# Fitting a nanobody to chalcone–flavanone isomerase

How does a binder cover a surface that is both oily and charged? At this site on chalcone–flavanone isomerase from Saussurea medusa, hydrophobic side chains lie beside lysine, arginine and glutamate. Shielding nonpolar groups from water is favorable, but burying a charge without a partner is costly.

The target sequence: MAPPPSSTSIQVESIVFPPSVKPPGATTTLFLGGAGVRGMEIQGNFVKFTGIGVYLEDKAIPSLAVKWKGKTAAELTDSVQFYRDIVTGPFEKFSQVTMILPLTGKQYSEKVSEMCIGVWKAQGTYTDADTATIEKFLEVFKDENFLPGSSILFTTSPTGSLTISFSKDGNIPEAATVVLENRKLAQTVIESVIGEHGVSPEAKQSLASRLSDFMTQFDEKATANVESQIGL

The starting nanobody: EVQLLESGGGEVQPGGSLRLSCAASGFTLDIYFMSWYRQAPGKQREWVSVIIDSGLTMYAESVKGRFTISRDNAKNTLYLQMSSLRAEDTAVYYCAKLDETSSYKPQLYWGQGTLVTVKP

Predicted complex (target, then binder):
Amino acid sequence: MAPPPSSTSIQVESIVFPPSVKPPGATTTLFLGGAGVRGMEIQGNFVKFTGIGVYLEDKAIPSLAVKWKGKTAAELTDSVQFYRDIVTGPFEKFSQVTMILPLTGKQYSEKVSEMCIGVWKAQGTYTDADTATIEKFLEVFKDENFLPGSSILFTTSPTGSLTISFSKDGNIPEAATVVLENRKLAQTVIESVIGEHGVSPEAKQSLASRLSDFMTQFDEKATANVESQIGL
Amino acid sequence: EVQLLESGGGEVQPGGSLRLSCAASGFTLDIYFMSWYRQAPGKQREWVSVIIDSGLTMYAESVKGRFTISRDNAKNTLYLQMSSLRAEDTAVYYCAKLDETSSYKPQLYWGQGTLVTVKP
């Protein structure tokens, strides 16, 4: 069995994303795949809204390496399919969204819900069950107030669960706030960060760069371990 | 349907004050970035001010300290309080919505404008 990838922390503004975490809803420790800012240029000034860290289960590396090993960071960054393979891959994913500028839970959840509904209607996949899930999603956030340094935590299972947790100080809590069973929502949340039109190009580039290295590094460690075990 | 309706323009003496209003319908104002722009006769439309979803405000250098953008989320209304008005502030003022939540290429939606005339 190959050893887990060696990940390092990433600092985004004053936010430090640790190299690994085990958030609520995860079955194992997840490694930091990449991180970056969400921001926008407004009248010549780049305004920063949040820092986003994206974590993956160890088995994401051998899974992605089948198709993507040997690609450069630039090639991966430019590949829509690379990120789709992450979003849909049979491994756990975790997104930490840490506030740089404040936002209420009502504002955040309404913005995300509007995006989700728009995407699903354009795809022709929006159902009454999705309406019910969106209502629950809005209810979870309705009374929250996210001050700078606080975090929204999303754990996505490969089986279609979205686990939502909140943190006032960026530390990972032991317990979830809610678990929502809706595959579309679970995938759409992570897709909104790293998909084709994801909100953090910096996080996408960070993922591509780090996963390129991890796929190479992981394969070298796996090869060395096998050779050691059989006396080569 | 997105609609933005400006009001509160009029004639004022130099050094005077006006408050512009922009009634928004068809969307929730405080989850978008809301701006004021202005266009003087024969000139290109220029940005004046923005308030973003978090409440952060920004101003064009030419209006800093004289203009204040604000919003009343219960009334779904954007405001521009203008003071120490000068002749060069004469323009049609436009309310604008920036839609960055549903578009990969942000789009501006405009109101009809309200005329502010500062007498020479």

Every structure and outcome here comes from computation, and none from measurement. Each step mutates the parent sequence, meaning the best binder so far. Residues are numbered sequentially along each chain, without an antibody numbering scheme.

## CDR1, CDR2 and the helix face

If Asp30→Glu, Ile31→Phe, Ser54→Ala and Tyr104→Gly go into the binder, is the complex more or less stable? Less stable, by prediction. The pose shifts, and in CDR1, Glu30 trades a backbone hydrogen bond to target Gln107 for a salt bridge with target Lys106, while Phe31 reaches target Glu114. In CDR2, Ala54 loses serine's snug fit against target Leu101 and Pro102. In CDR3, Gly104 exchanges packing on target His197 for a backbone bond to target Glu41. The lost packing may outweigh the gains.

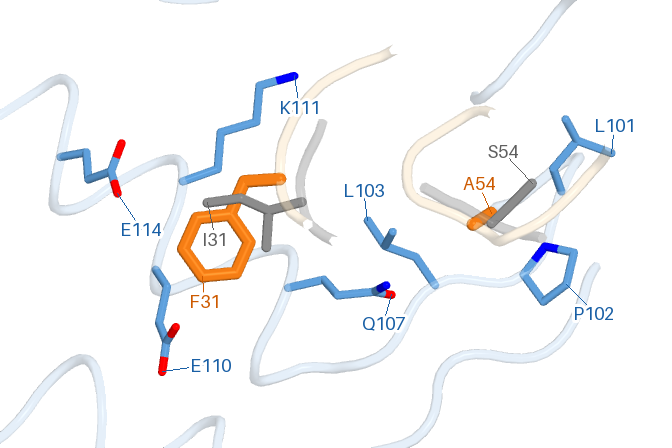
Ile31→Phe and Ser54→Ala near target Pro102, Gln107 and Glu114, with old side chains gray, new ones orange and target residues blue. These views use one predicted model apiece and draw its polar contacts as dashes; the text goes by what most predictions agree on, which may be fewer bonds.

If we swap in Ile52→Val, Asp53→Pro, Met58→Leu and Tyr104→Gln, does the binder hold on any differently? Yes, its predicted hold weakens. Pro53 keeps the backbone bond to target Gln107 but cannot replace aspartate's salt bridge with target Lys111. Val52 leaves target Phe49, Leu58 leaves target Asn45, and Gln104 only grazes target His197, so several losses may be adding up.

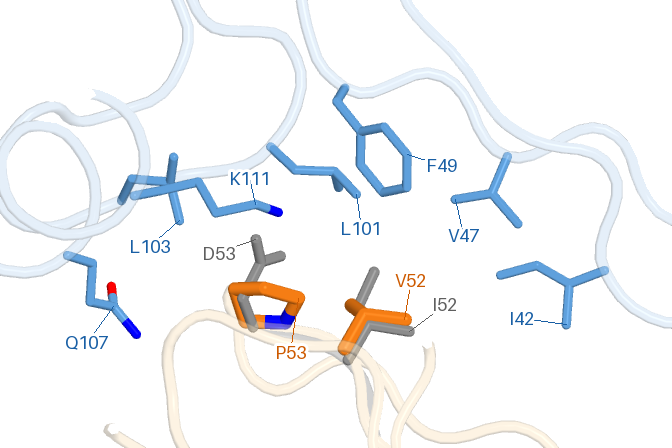
Asp53→Pro and Ile52→Val near target Phe49, Gln107 and Lys111.

Compared with the parent sequence, do Ile52→Val, Asp53→Pro and Leu56→Glu improve binding? No, predicted binding declines sharply. These CDR2 mutations alter the residues touching target Phe49 and Lys111, and add a charge where leucine brushes target Val47. No reliable pose emerges to show what goes amiss.

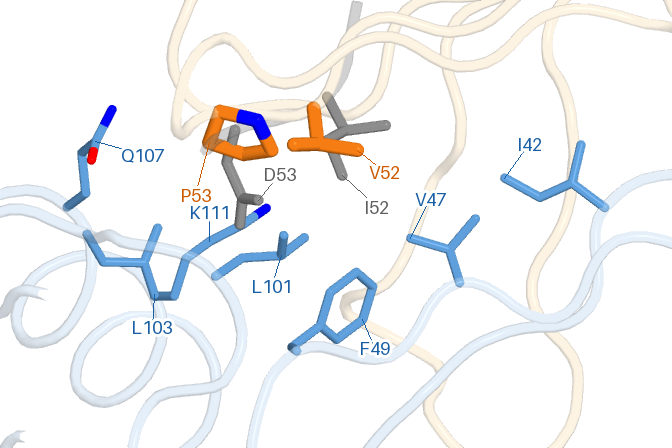
Asp53→Pro and Ile52→Val with target Val47, Phe49 and Lys111.

Is the set Phe33→Pro, Asp53→Pro, Met58→Leu and Tyr104→Gln an upgrade? No, it is a predicted sideways move. Binder Phe33 covers target Met40, Ile42 and Phe49, whereas proline touches only Met40. Leu58 and Gln104 make little contact, and both salt bridges to target Lys111 vanish. New contacts may compensate: binder Tyr37 hydrogen-bonds to target Gln43, and binder Val50 meets target Ile42.

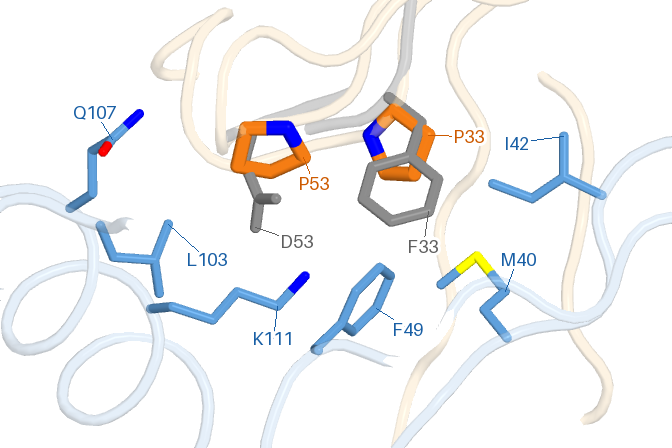
Asp53→Pro and Phe33→Pro near target Met40, Ile42 and Phe49.

Would Asp53→Pro, Leu56→Glu and Tyr104→Gln make the complex more or less stable? Far less stable, in the model. The side chains that meet target Lys111 and His197 are replaced, but the resulting pose is too uncertain to interpret. The starting nanobody remains the parent sequence.

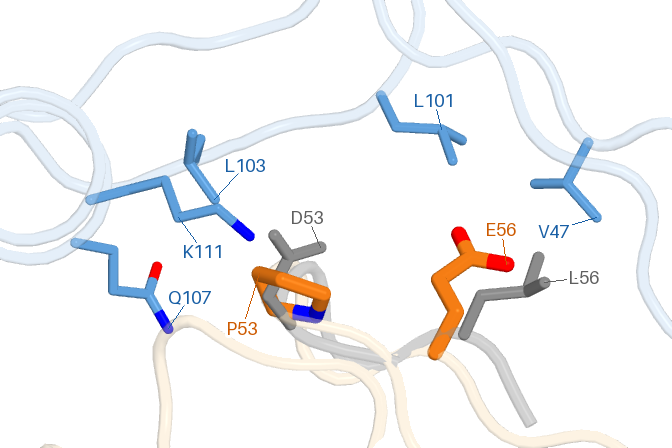
Asp53→Pro and Leu56→Glu with target Val47, Leu101 and Lys111.

With Ile52→Val, Asp53→Pro, Leu56→Glu and Leu108→Glu swapped in, does the grip change? Yes, the binder is predicted to hold on better, and all four mutations carry forward. In a shifted pose, Pro53 takes over from binder position 52 against target Phe49, while Val52 and Glu56 only skim the surface. Binder Ile31 and Tyr32 close on target Lys111, and binder Tyr104 leaves target His197 to settle among target Val37, Phe46 and Pro201.

Only Leu108→Glu separates this variant from the much poorer third step, so it makes the difference in this background. Yet neither side chain at this CDR3 position steadily touches the target. An effect on loop shape is possible, but the contacts do not explain it.

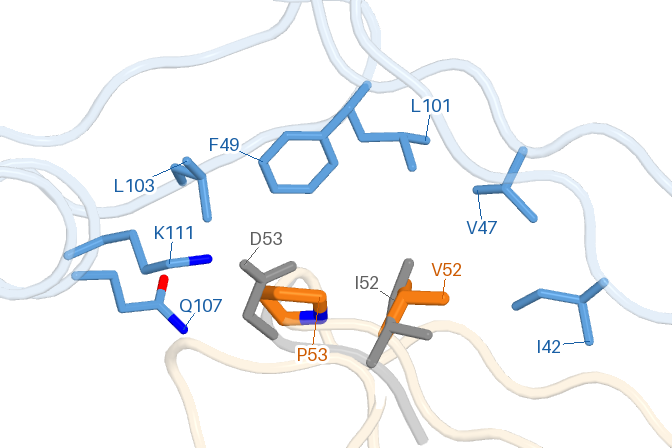
Asp53→Pro and Ile52→Val near target Val47, Phe49 and Leu101.

## CDR3 between strand and loop

Against this new parent sequence, do Phe33→Ile, Val52→Ile, Leu98→Val and Glu100→Gln improve binding? No, computed binding falls steeply. Binder Glu100 forms salt bridges with target Arg38 and Lys111, and neutral glutamine loses both. The shorter Val98 also lets go of target Ile42, while Ile33 still covers the hydrophobic patch and Ile52 makes only glancing contact. Lost charge pairing is a plausible cause, even though binder Asp99 picks up target Lys111.

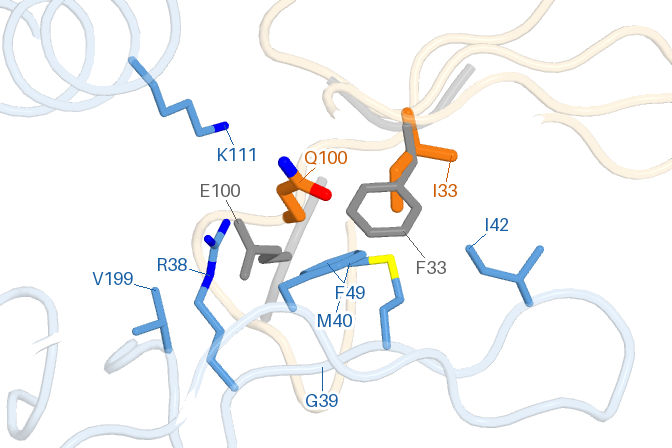
Glu100→Gln and Phe33→Ile near target Arg38, Met40 and Lys111.

Do Asp30→Glu, Glu56→Ile, Tyr104→Gly and Glu108→Leu amount to an upgrade? No, a predicted downgrade. Glu30 gains a salt bridge with target Lys106, and Ile56 rests on target Leu101. Gly104 keeps the backbone bond to target Glu41 but gives up tyrosine's broad packing and its hydrogen bonds to the backbone of target Val37 and Glu202. The missing ring probably hurts, as may the reversal at binder position 108.

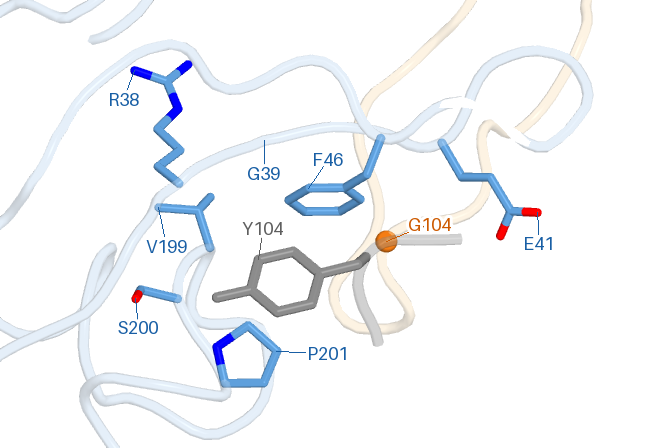
Tyr104→Gly near target Glu41, Phe46 and Pro201.

If Phe27→Arg, Tyr32→Thr, Tyr104→Val and Pro106→Leu go in, is the complex more or less stable? Much less stable, the prediction says, with no trustworthy pose. In the parent sequence, Phe27 grazes target Glu114, Tyr32 hydrogen-bonds to it, and Pro106 lies against target Met40. Threonine and valine may be too short to stand in for the two tyrosines.

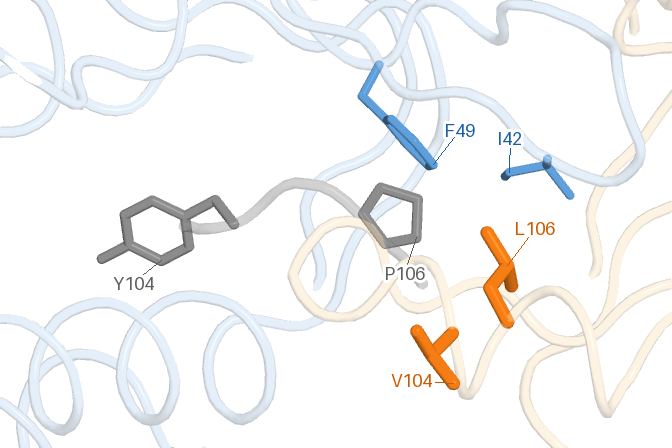
Tyr104→Val and Pro106→Leu with target Ile42 and Phe49, the old binder laid onto the new pose.

## The rim and the loops

Does swapping in Asp30→Tyr, Val50→Met and Ser54→Tyr change the hold? Yes, the modelled hold is slightly better, making this the parent sequence. Tyr30 removes a negative charge beside target Glu110 and hydrogen-bonds to both that residue and target Lys106. Tyr54 extends from target Pro102 across Leu103 and Thr104 to bond with Asn145. Met50, like valine, touches target Ile42. Eased repulsion and wider coverage could explain the small gain.

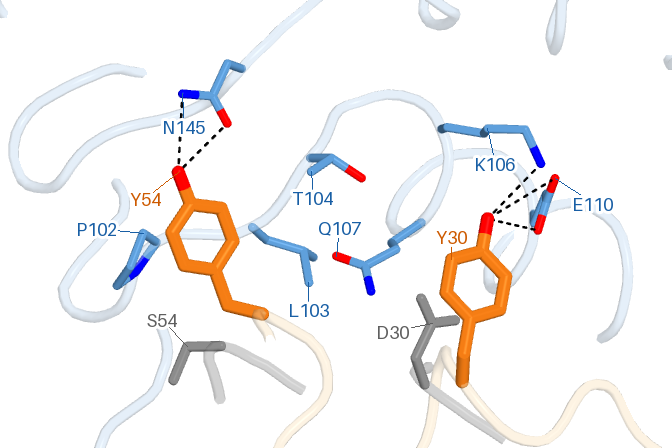
Ser54→Tyr and Asp30→Tyr near target Pro102, Lys106, Glu110 and Asn145.

Compared with that parent sequence, is binding improved by Phe33→Pro, Tyr54→Ser, Glu100→Pro and Tyr104→Gln? No, it is predicted to drop a long way, and the binder cannot be placed with confidence. Three aromatic rings leave the interface along with the charge that pairs with target Arg38 and Lys111, so no single mutation can be blamed.

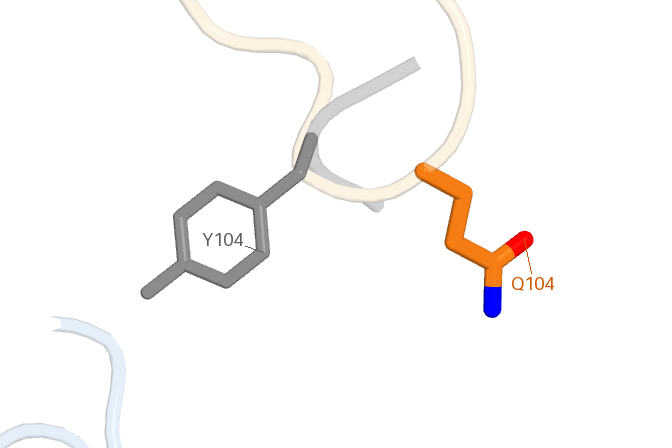
Tyr104→Gln, with the old binder laid onto the new pose.

Is the trio Tyr54→Ser, Ser102→Gly and Tyr104→Gly an upgrade? No, it is a large computed downgrade. Ser54 has no lasting contact, Gly102 loosens from target His197, and Gly104 again retains only the backbone bond to target Glu41. Binder Glu108 stays this time, which strengthens the suspicion that the Tyr104 ring matters. Two glycines may also make CDR3 floppier.

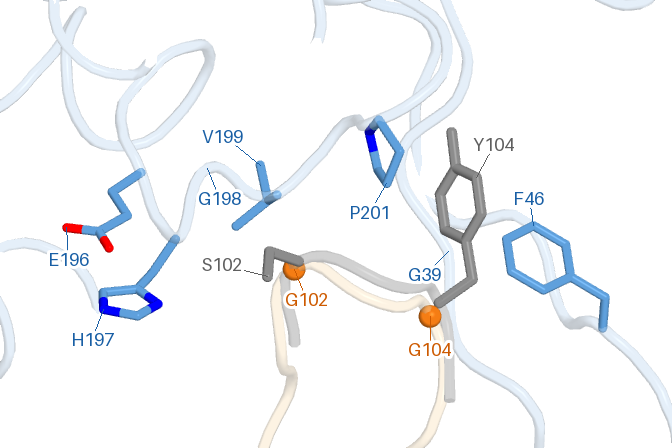
Tyr104→Gly and Ser102→Gly near target Phe46, His197 and Pro201.

Would the complex be more or less stable with Tyr30→Asp, Tyr54→Ser, Tyr104→Gln and Glu108→Phe? Far less stable, by prediction, and without a dependable pose. The first two mutations restore residues that serve well in the sixth step, so suspicion falls on CDR3, which loses both the ring against target Phe46 and the charge at binder position 108.

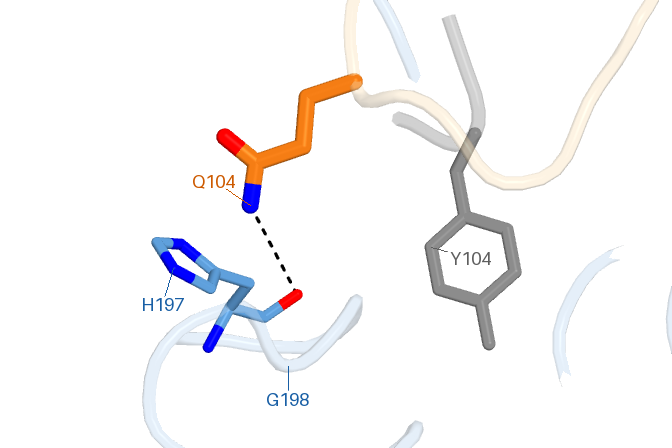
Tyr104→Gln with target His197 and Gly198, the old binder laid onto the new pose.

## Around the hydrophobic strands

If we swap in Tyr30→Asp, Phe33→Pro, Met50→Val and Tyr54→Ser, does the binder hold on differently? Yes, it is expected to hold on better, and this becomes the parent sequence. Asp30 and Ser54 give up the tyrosines' side-chain hydrogen bonds, while Val50 stays on target Ile42. Pro33 keeps target Met40 but releases Ile42 and Phe49. Binder Met58 gains target Asn45, and binder Glu100 gains target Met40.

Three of these mutations undo the tenth step, leaving Phe33→Pro as the only difference from the sixth. Proline therefore earns the credit in this background, despite touching less. It may stiffen CDR1 or let its neighbors seat better.

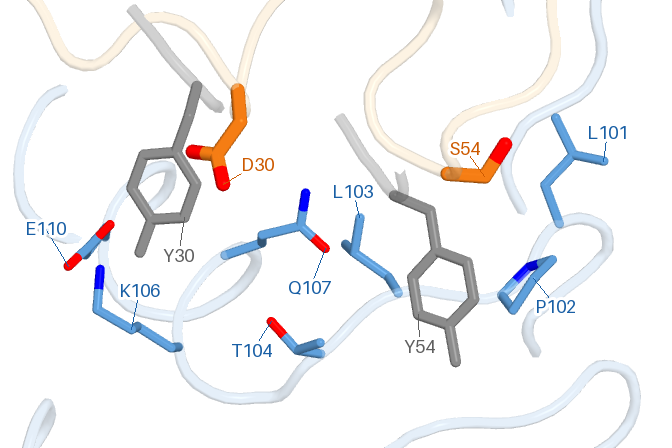
Tyr54→Ser and Tyr30→Asp near target Pro102, Gln107 and Glu110.

Relative to the parent sequence, do Ile31→Glu, Met58→Gln, Asp99→Phe and Tyr104→Arg improve binding? No, modelled binding declines severely, leaving no credible pose. Binder Ile31 lies against target Glu110 and Glu114, where another acid would probably be repelled. Gln58 puts a polar group where methionine meets target Val47, Phe99 adds bulk near target Met40, and arginine may fit poorly in tyrosine's niche.

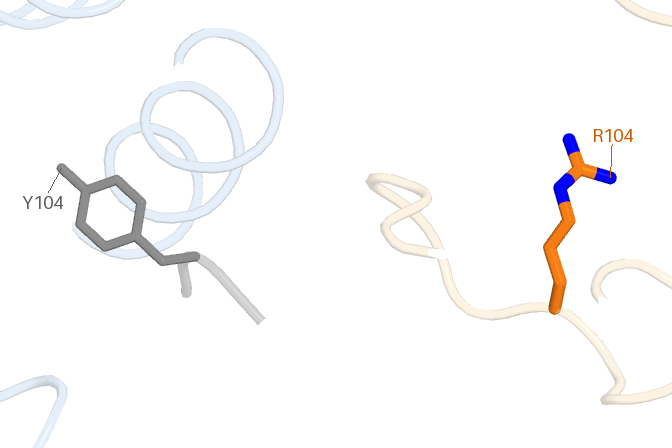
Tyr104→Arg, with the old binder overlaid on the new pose.

Are Pro33→Trp, Val50→Ser and Leu98→Met an upgrade? No, they are a major predicted downgrade. All three original residues rest on target Met40 or Ile42. Tryptophan may crowd this patch and serine offers it little nonpolar surface, though the pose is too doubtful to confirm either idea.

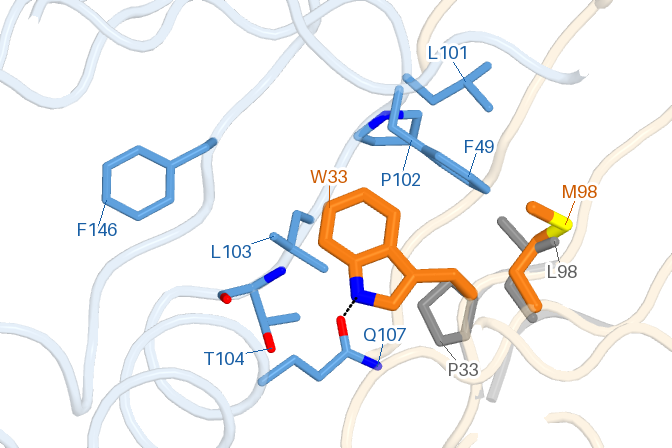
Pro33→Trp and Leu98→Met with target Phe49, Leu101 and Leu103, the old binder laid onto the new pose.

If Thr28→Tyr, Pro33→Trp, Pro53→Tyr and Asp99→Glu go in, does the complex gain or lose stability? It loses a great deal, as computed. Trp33 spreads over target Met40, Ile42 and Val47, and Tyr53 reaches target Arg38, Phe49 and Leu103, while Tyr28 and Glu99 hardly engage. However, binder Ile31, Tyr32 and Ser54 lose their packing against target Gln107, Lys111 and Pro102, respectively. Replacing compact prolines with large rings may unseat the surrounding interface.

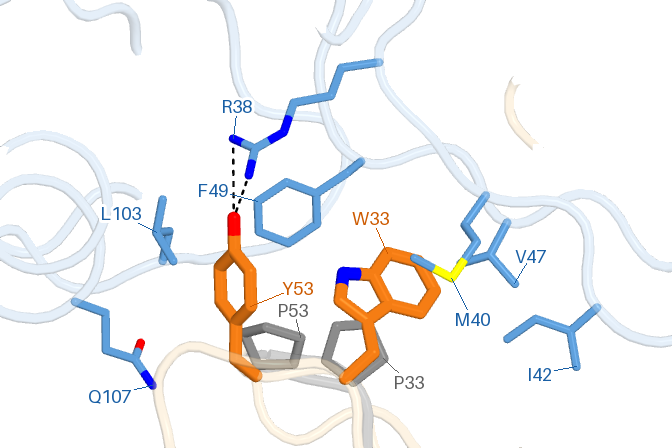
Pro53→Tyr and Pro33→Trp near target Arg38, Met40 and Phe49.

## The interface as a whole

The best design comes from the fourteenth step and is predicted to bind far better than the start, with a confidently modelled interface. It carries Phe33→Pro, Ile52→Val, Asp53→Pro, Leu56→Glu and Leu108→Glu.

Its sequence: EVQLLESGGGEVQPGGSLRLSCAASGFTLDIYPMSWYRQAPGKQREWVSVIVPSGETMYAESVKGRFTISRDNAKNTLYLQMSSLRAEDTAVYYCAKLDETSSYKPQEYWGQGTLVTVKP

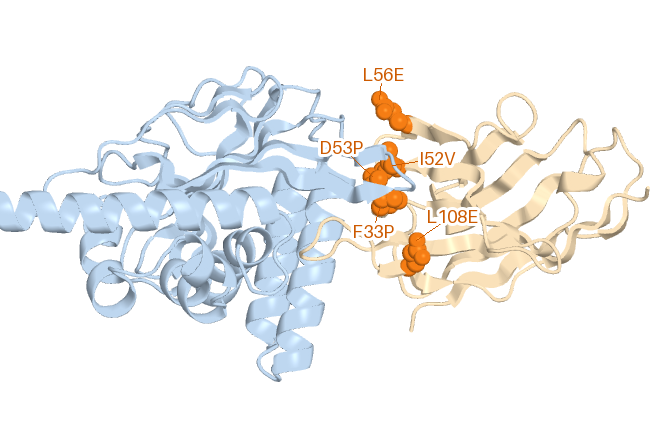
The whole complex, with the target pale blue, the binder pale orange and side chains that differ from the start as orange spheres.

In CDR3, the predictions favor a tyrosine at 104, whose ring fits against target Phe46 and Pro201 while the residue hydrogen-bonds to the target backbone. They also favor an acid at 100 to pair with target Arg38 and Lys111, and glutamate at 108, although it makes no steady contact.

Over target Met40, Ile42 and Phe49, the preferred binder residues are modest in size and nonpolar: Pro33, Val50, Val52, Leu98 and Pro106. Along the helix, binder Ile31 supplies packing, Tyr32 bonds to target Glu114, and binder positions 30 and 53 hold target Gln107 through their backbones.

Most of these preferences are inferred from grouped mutations. With that caution, the predictions argue against replacing binder Tyr104, neutralizing Glu100, putting an acid at 31 or forcing tryptophan into 33. They favor a binder whose loops fit together on the surface over one that simply brings larger side chains.